Q: What is the target, and where does the binder sit on it? These are the starting sequences.

Target: MNEQPAKPEITIPEGDAPTELTTRDLVEGDGPEARPGRVVQVHYVGAAFASGREFDSSWEQNRPFKFAVGGGKAIKGLDRGVRGMKPGGRREIIVPPRLGYGKQSPSHLIPPGSTLVFVVDLLTVVGP

Binder: MKVIVDKERNHIEIEVESKKEAEKVLKIVLKELRKRGIEILDVMTVPILHKGRASAAIVIRGKYKGEEYNVSIIYPTD

Structure prediction before any mutation:
């Protein structure tokens, strides 16, 4: 029997946005951990902290994002935030602007200076 | 090509299918912004995630009569 997790809902924590990268494991995984030099596949949903509005997700297209940890393909906060995750894990990652997009607004749903909230499902880890 | 206009945030978001298309759209956008008297503050390309696809956004920050405007041009990089 193969049970797939469903797309998570993001709940924005009450209070001011954290000023540092903040992570919280919602589901613990098992197996090799995500760390620099390894390639991971993740599902994610992202929302802006201030508005609570979702700006992006891999779930609707069923298109996991694949990247090398430490390889410069993901924003710094996401790259750092997934480290230590294991397959099957789910983690909330709150990314302050300096580790996200700073003053750049790459989406109309991501105002300049945005704190970002991701919920990330780690699907696979490959590498040394 | 998909265009989203968010007047509340002074943001125009343009989704295209390739880097070459994005470069063509960038030239058109810059010409139009200058024609309208908008001061270009910077143009930066940043990596983004877009619906699970590795992508990039060309972000154009402009200023007009004290207000900041943004145009983002999003294209896949995979």
């Amino acid at each position: 029997m193969n049970e797939q997790p469903a797309k998570p809902e993001i709940t924005i924590p009450e209070g001011d946005a954290p000023t540092e990268l903040t992570t919280r494991d919602l589901v613990e995984g098992d197996g090799p951990e995500a760390r620099p030099g390894r390639v991971v596949q993740v599902h994610y949903v992202g929302a802006a902290f201030a508005s609570g509005r979702e700006f992006d997700s891999s779930w609707e297209q069923n298109r996991p994002f694949k990247f090398a940890v430490g390889g410069g393909k993901a924003i710094k906060g996401l790259d750092r935030g997934v480290r230590g995750m294991k397959p099957g894990g789910r983690r909330e990652i709150i990314v302050p602007p300096r580790l996200g997009y700073g003053k750049q607004s790459p989406s109309h749903l991501i105002p300049p200076g945005s704190t970002l909230v991701f919920v990330v499902d780690l699907l696979t880890v490959v590498g040394p | 090509m998909k265009v989203i206009v968010d007047k509340e945030r002074n943001h125009i978001e343009i989704e295209v299918e390739s880097k070459k298309e994005a470069e063509k759209v960038l030239k058109i956008v810059l010409k139009e912004l200058r024609k309208r008297g908008i001061e270009i503050l910077d143009v930066m390309t940043v990596p983004i995630l877009h619906k699970g696809r590795a992508s990039a956004a060309i972000v154009i920050r402009g200023k007009y009569k004290g207000e900041e405007y943004n145009v983002s041009i999003i294209y896949p990089t995979d």

A: The target is a peptidyl-prolyl cis-trans isomerase from Streptomyces. Its site combines a patch of strands, bearing Y44, D56 and F65, with helical Y101 and a loop that includes Q104 through H108. The 78-residue minibinder lays its strands against that loop and reaches the patch with its own residues 49 to 52. All structures and binding effects here are inferred by computation, not observed.

Q: What does the mutant R9E/H50P do?

A: Computed binding stays about level, so the starting design remains the current lead. E9 removes a like-charge pairing with target R53 but gives up a hydrogen bond to the target's H108 backbone, while P50 loses a backbone bond to target D56. Benefit and cost may cancel.

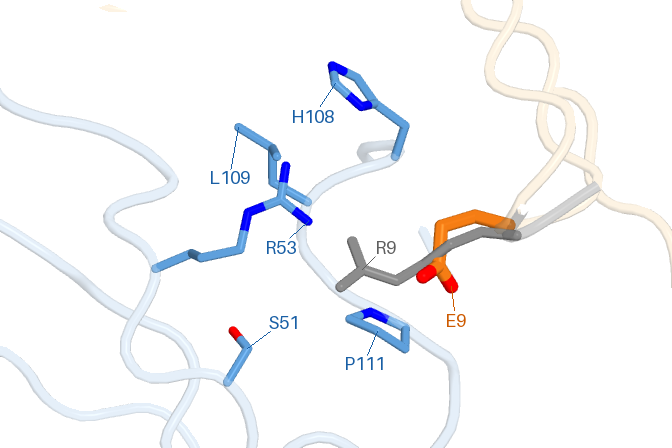
R9E near target R53, H108 and P111, with the old side chain gray, the new one orange and target residues blue. Only one of the repeated predictions is pictured each time, with dashes for its possible hydrogen bonds; only those that persist from model to model count as bonds in the text.

Q: And I48L/R53Y?

A: Predicted affinity hardly moves, and neither swap is kept. Tyrosine replaces a positive charge near target R63 with a packing contact, but leucine retains only target P106, where isoleucine also met Y101.

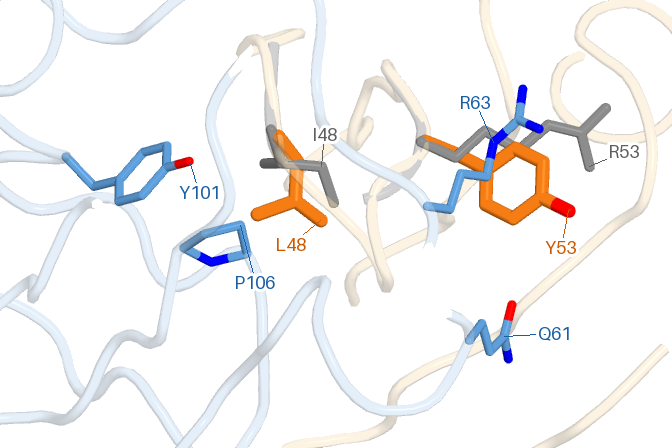
I48L/R53Y with target R63, Y101 and P106.

Q: What about H50F/Y64R?

A: Computed binding goes up, making this the current lead. F50 keeps the backbone bond to target D56, and binder position 64 has no steady contact before or after. A like-charge pairing between binder R61 and target K103 disappears, but the swapped residues' own contacts don't explain the gain.

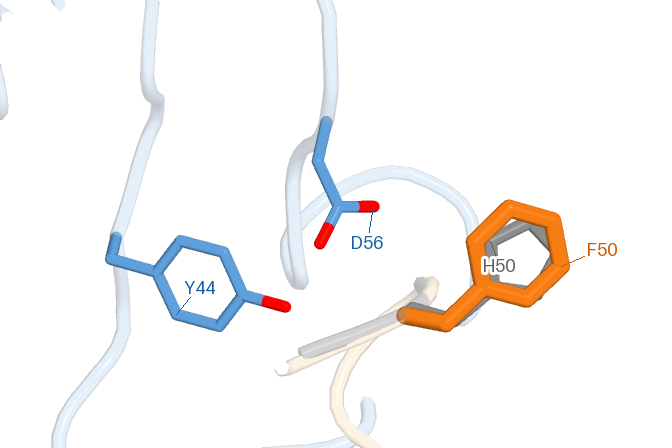
H50F beside target Y44 and D56.

Q: How does A54K/R61L fare?

A: It is expected to reduce affinity and is dropped. A54, on strand 4, only grazed target F65; lysine there lies against target K73, probably causing repulsion. L61 also loses arginine's faint contacts with target K103 and Q104.

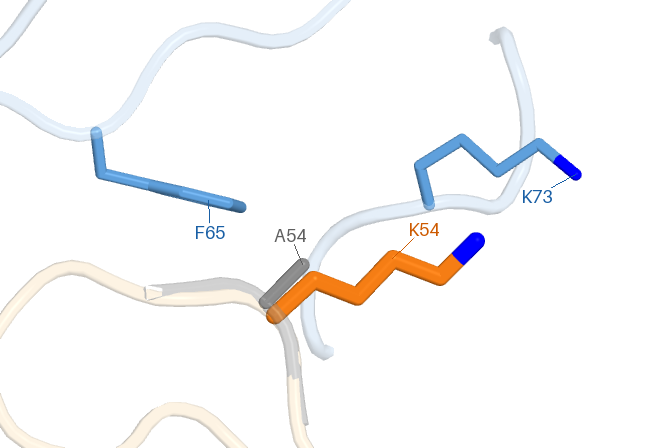
A54K with target F65 and K73.

Q: What happens with R53E/I74S?

A: Computed binding is essentially unchanged, so the current lead stands. E53 forms a salt bridge with target R63, yet S74 loses a light touch on target P106, and binder D6 loses its hydrogen bond to target H108. These losses may offset the new charge pair.

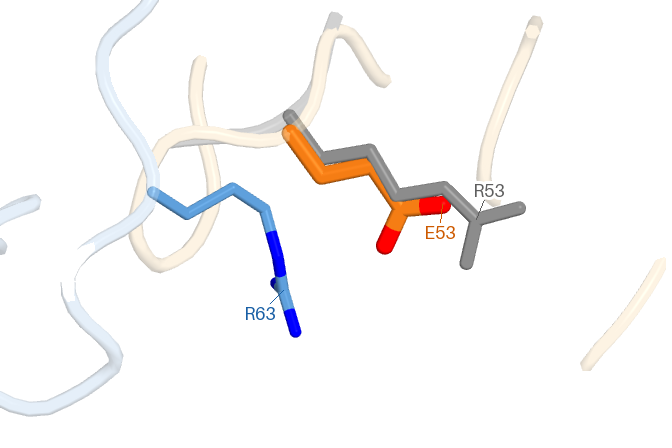
R53E beside target R63.

Q: And F50W/N70R?

A: This is expected to enhance affinity and becomes the current lead. Where F50 made a backbone bond to target D56, the larger tryptophan rests against both D56 and S107, spanning the two parts of the site. R70 touches target S105, as asparagine did. The bridging may help, though neither swap is isolated.

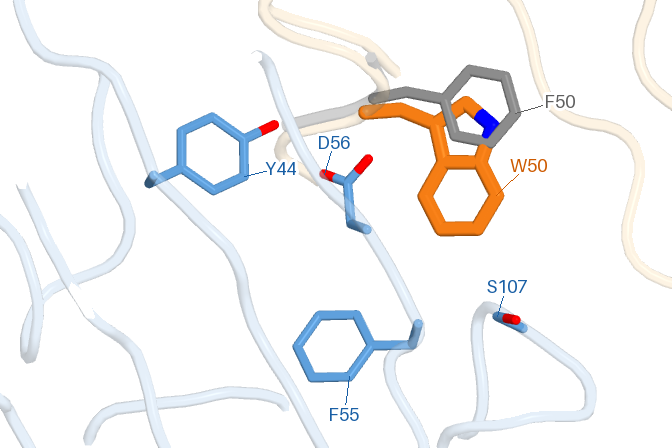
F50W among target Y44, F55, D56 and S107.

Q: What does M44H/G52W do?

A: Computed binding goes down sharply, and the mutant is discarded. H44 meets target Q104 more fully, and W52 adds contacts with target S58, Q61 and R63. However, the binder's neighboring K51 loses backbone bonds to target Y44 and R63, suggesting that bulk displaces this binder loop.

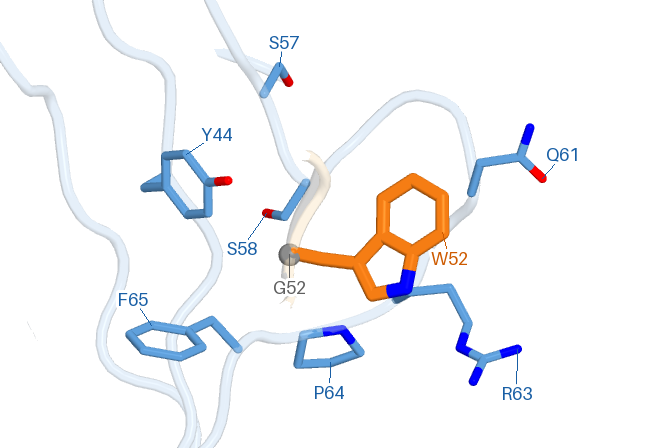
G52W with target Y44, S58, Q61 and R63.

Q: What about M44D/L49P?

A: Computed binding goes up, and both swaps join the current lead. On strand 3, aspartate hydrogen-bonds to target Q104, which methionine only brushed. Proline preserves leucine's contacts with target Y44 and F65, while the backbone bond to target Y101 passes from binder position 49 to P47. Better polar pairing and a stiffer backbone could both contribute.

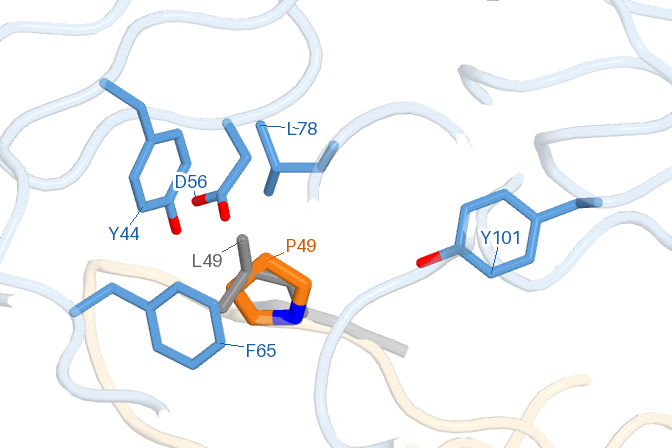
L49P among target Y44, F65 and Y101.

Q: How does G52Y/A57F do?

A: It is expected to reduce affinity greatly and is set aside. G52 made a backbone bond to target Y44, and A57 sat against target P106. The mutant cannot be placed reliably on the target, so crowding by the two rings is only a guess.

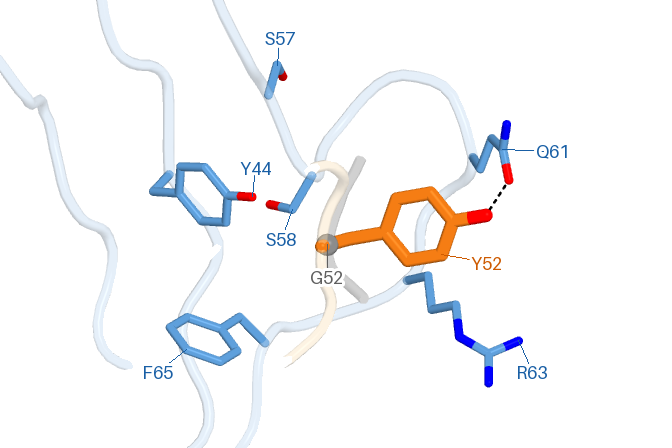
G52Y with target Y44, S58, Q61 and R63.

Q: And D6S/G52Q?

A: Computed binding goes far down, leaving the current lead in place. Serine still touches target H108 but lacks aspartate's hydrogen bond. Q52 reaches the target's S57 backbone and R63 but gives up the backbone bond to target Y44. Binder K51 also loses its bond to target R63, again suggesting a disturbed loop.

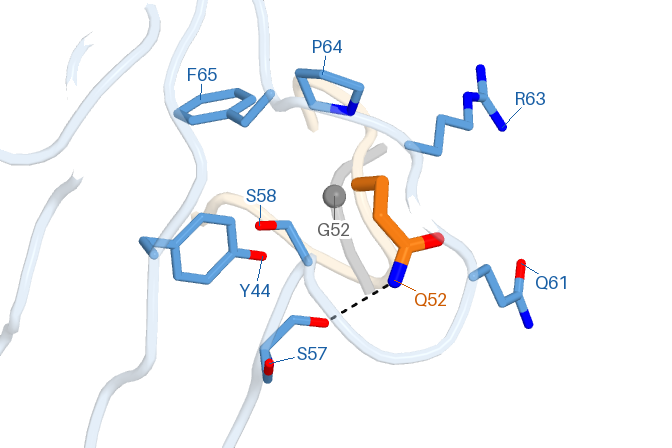
G52Q near target Y44, S57 and R63.

Q: What comes of H11N/R53L?

A: Predicted affinity falls steeply, so neither swap stays. H11, on strand 2, lay against target S105, S107 and H108, whereas asparagine reaches only H108. L53 maintains contact with target R63, so losing the histidine ring seems the likelier cause.

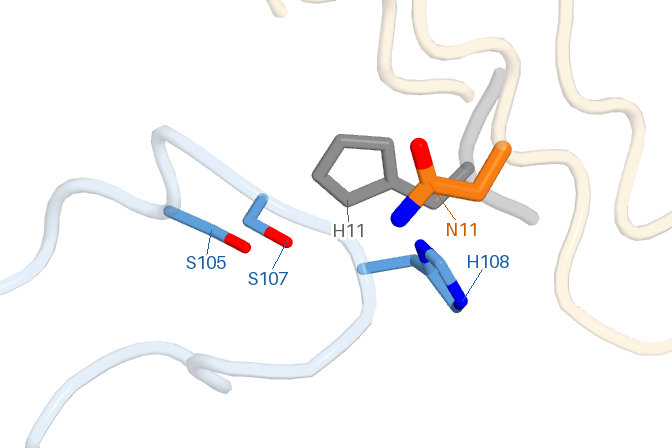
H11N beside target S105, S107 and H108.

Q: What about D44L/V59K?

A: Computed binding goes down a long way, and the pair is dropped. Leucine cannot make aspartate's hydrogen bond to target Q104. K59 touches target Q104 and S105 but abandons P106, whose nonpolar ring probably suits valine better.

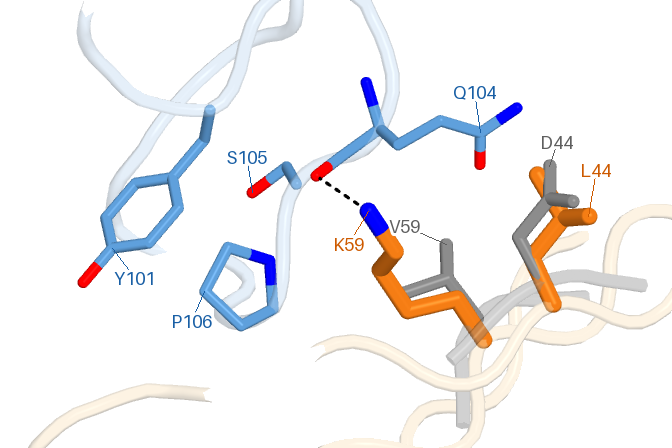
D44L/V59K with target Q104, S105 and P106.

Q: And E13K/D44S?

A: This is expected to reduce affinity, so the current lead holds. K13 still bonds to target S107 but loses glutamate's contacts with target H108, including a bond to its backbone. S44 keeps the hydrogen bond to target Q104 with less packing. Either loss could matter.

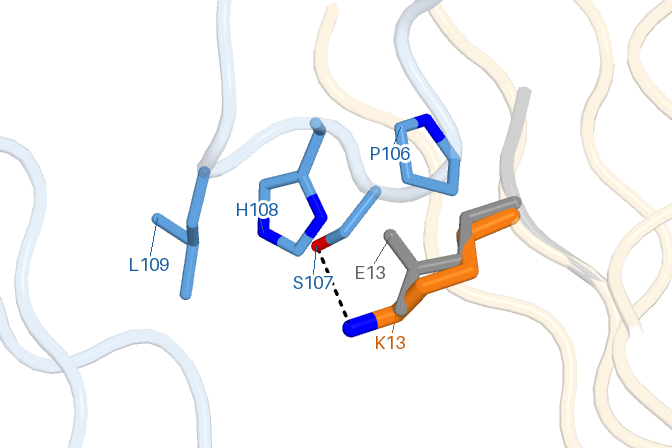
E13K near target S107 and H108.

Q: How does D44N/A57L fare?

A: Computed binding goes down heavily, and neither swap is retained. Though similar to aspartate in shape, asparagine only skims target Q104. L57 still meets target P106, but its bulk may shift the binder, since binder I4 loses contact with target H108 and D6 loses its hydrogen bond there.

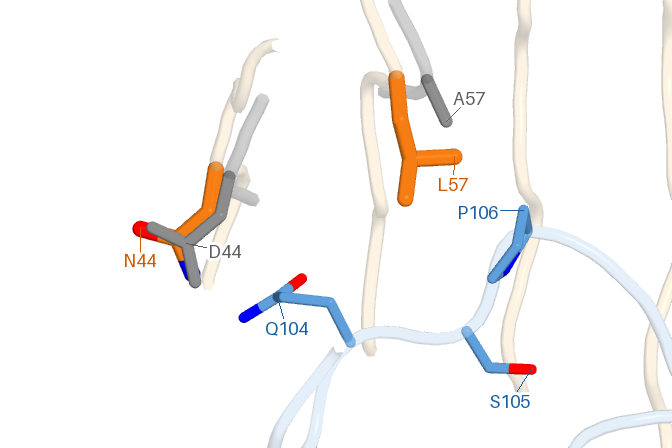
D44N/A57L beside target Q104, S105 and P106.

Q: What does E13K/R53L do?

A: It is expected to reduce affinity and is not kept. L53 stays against target R63. This time K13 touches target H108, but the bond to that residue's backbone is again missing, as is binder D6's hydrogen bond. The repeated pattern suggests that glutamate suits position 13 better.

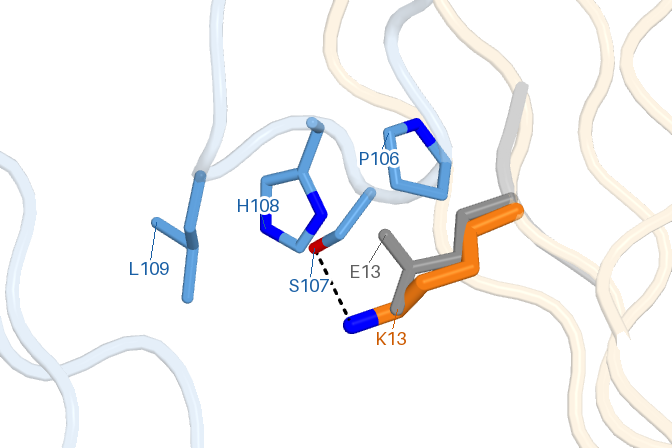
E13K with target P106, S107 and H108.

Q: And D6L/K51R?

A: Computed binding goes down, so the current lead stays. Leucine forfeits the hydrogen bond to target H108. R51 gains a salt bridge with target D56 but loses backbone bonds to target Y44 and R63; the new charge pair apparently cannot cover the combined losses.

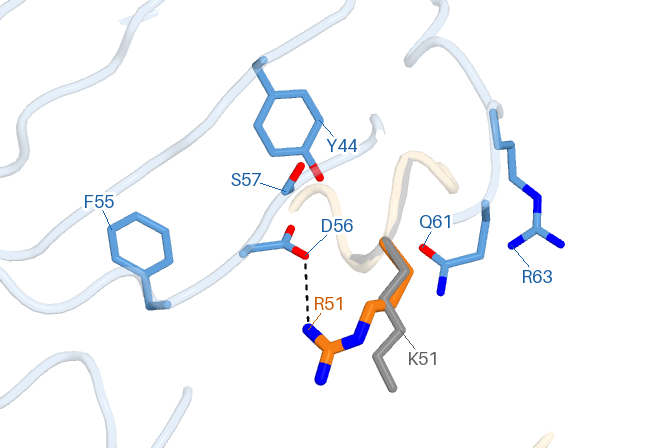
K51R among target Y44, D56 and R63.

Q: What about W50H/R70N?

A: Computed binding is about the same, and the current lead is retained. Both swaps restore starting residues. Histidine makes only glancing contacts in place of tryptophan's span from target D56 to S107, while binder position 70 moves from target P112 to S105. The contacts don't explain the tie, but tryptophan appears dispensable in this background.

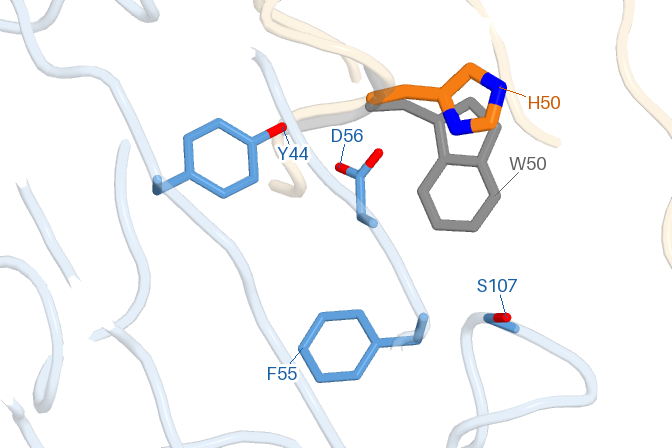
W50H near target Y44, D56 and S107.

Q: Which design is best overall?

A: The one carrying M44D/L49P/H50W/Y64R/N70R. Its computed binding is far above that of the start, and its interface is predicted with confidence.

Final binder: MKVIVDKERNHIEIEVESKKEAEKVLKIVLKELRKRGIEILDVDTVPIPWKGRASAAIVIRGKRKGEEYRVSIIYPTD

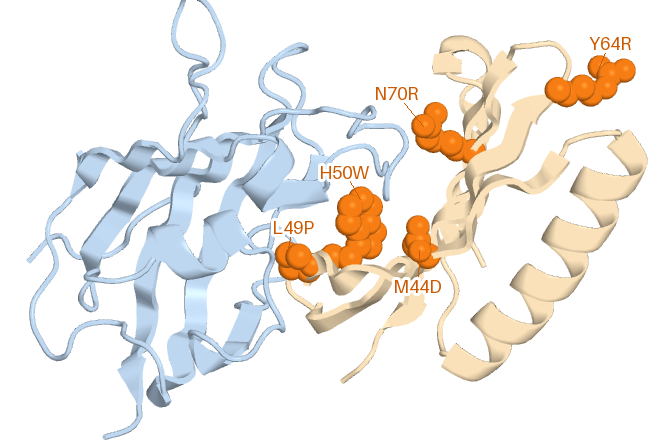
The final complex, with the target pale blue, the binder pale orange and side chains that differ from the start as orange spheres.

Q: So what does this target want from a binder?

A: Because the swaps came in pairs, preferences at single positions are inferences. Along the target's loop, the predictions favor surrounding H108 with the binder's nonpolar I4, the ring of H11, and acidic hydrogen-bond partners D6 and E13. They favor compact, nonpolar A57 and V59 against target P106, and aspartate at binder position 44 to bond with target Q104.

At the strand patch, they favor binder P49 against the aromatic target residues Y44 and F65, followed by a loop in which K51 and G52 bond through their backbone. Binder positions 48, 50, 53 and 70 look more tolerant.

The predictions argue against lysine at binder positions 13, 54 and 59, bulk at 57, and especially replacing G52, since every mutant that does so has much lower computed binding. Added contacts or salt bridges do not appear worth sacrificing that loop's backbone hydrogen bonds.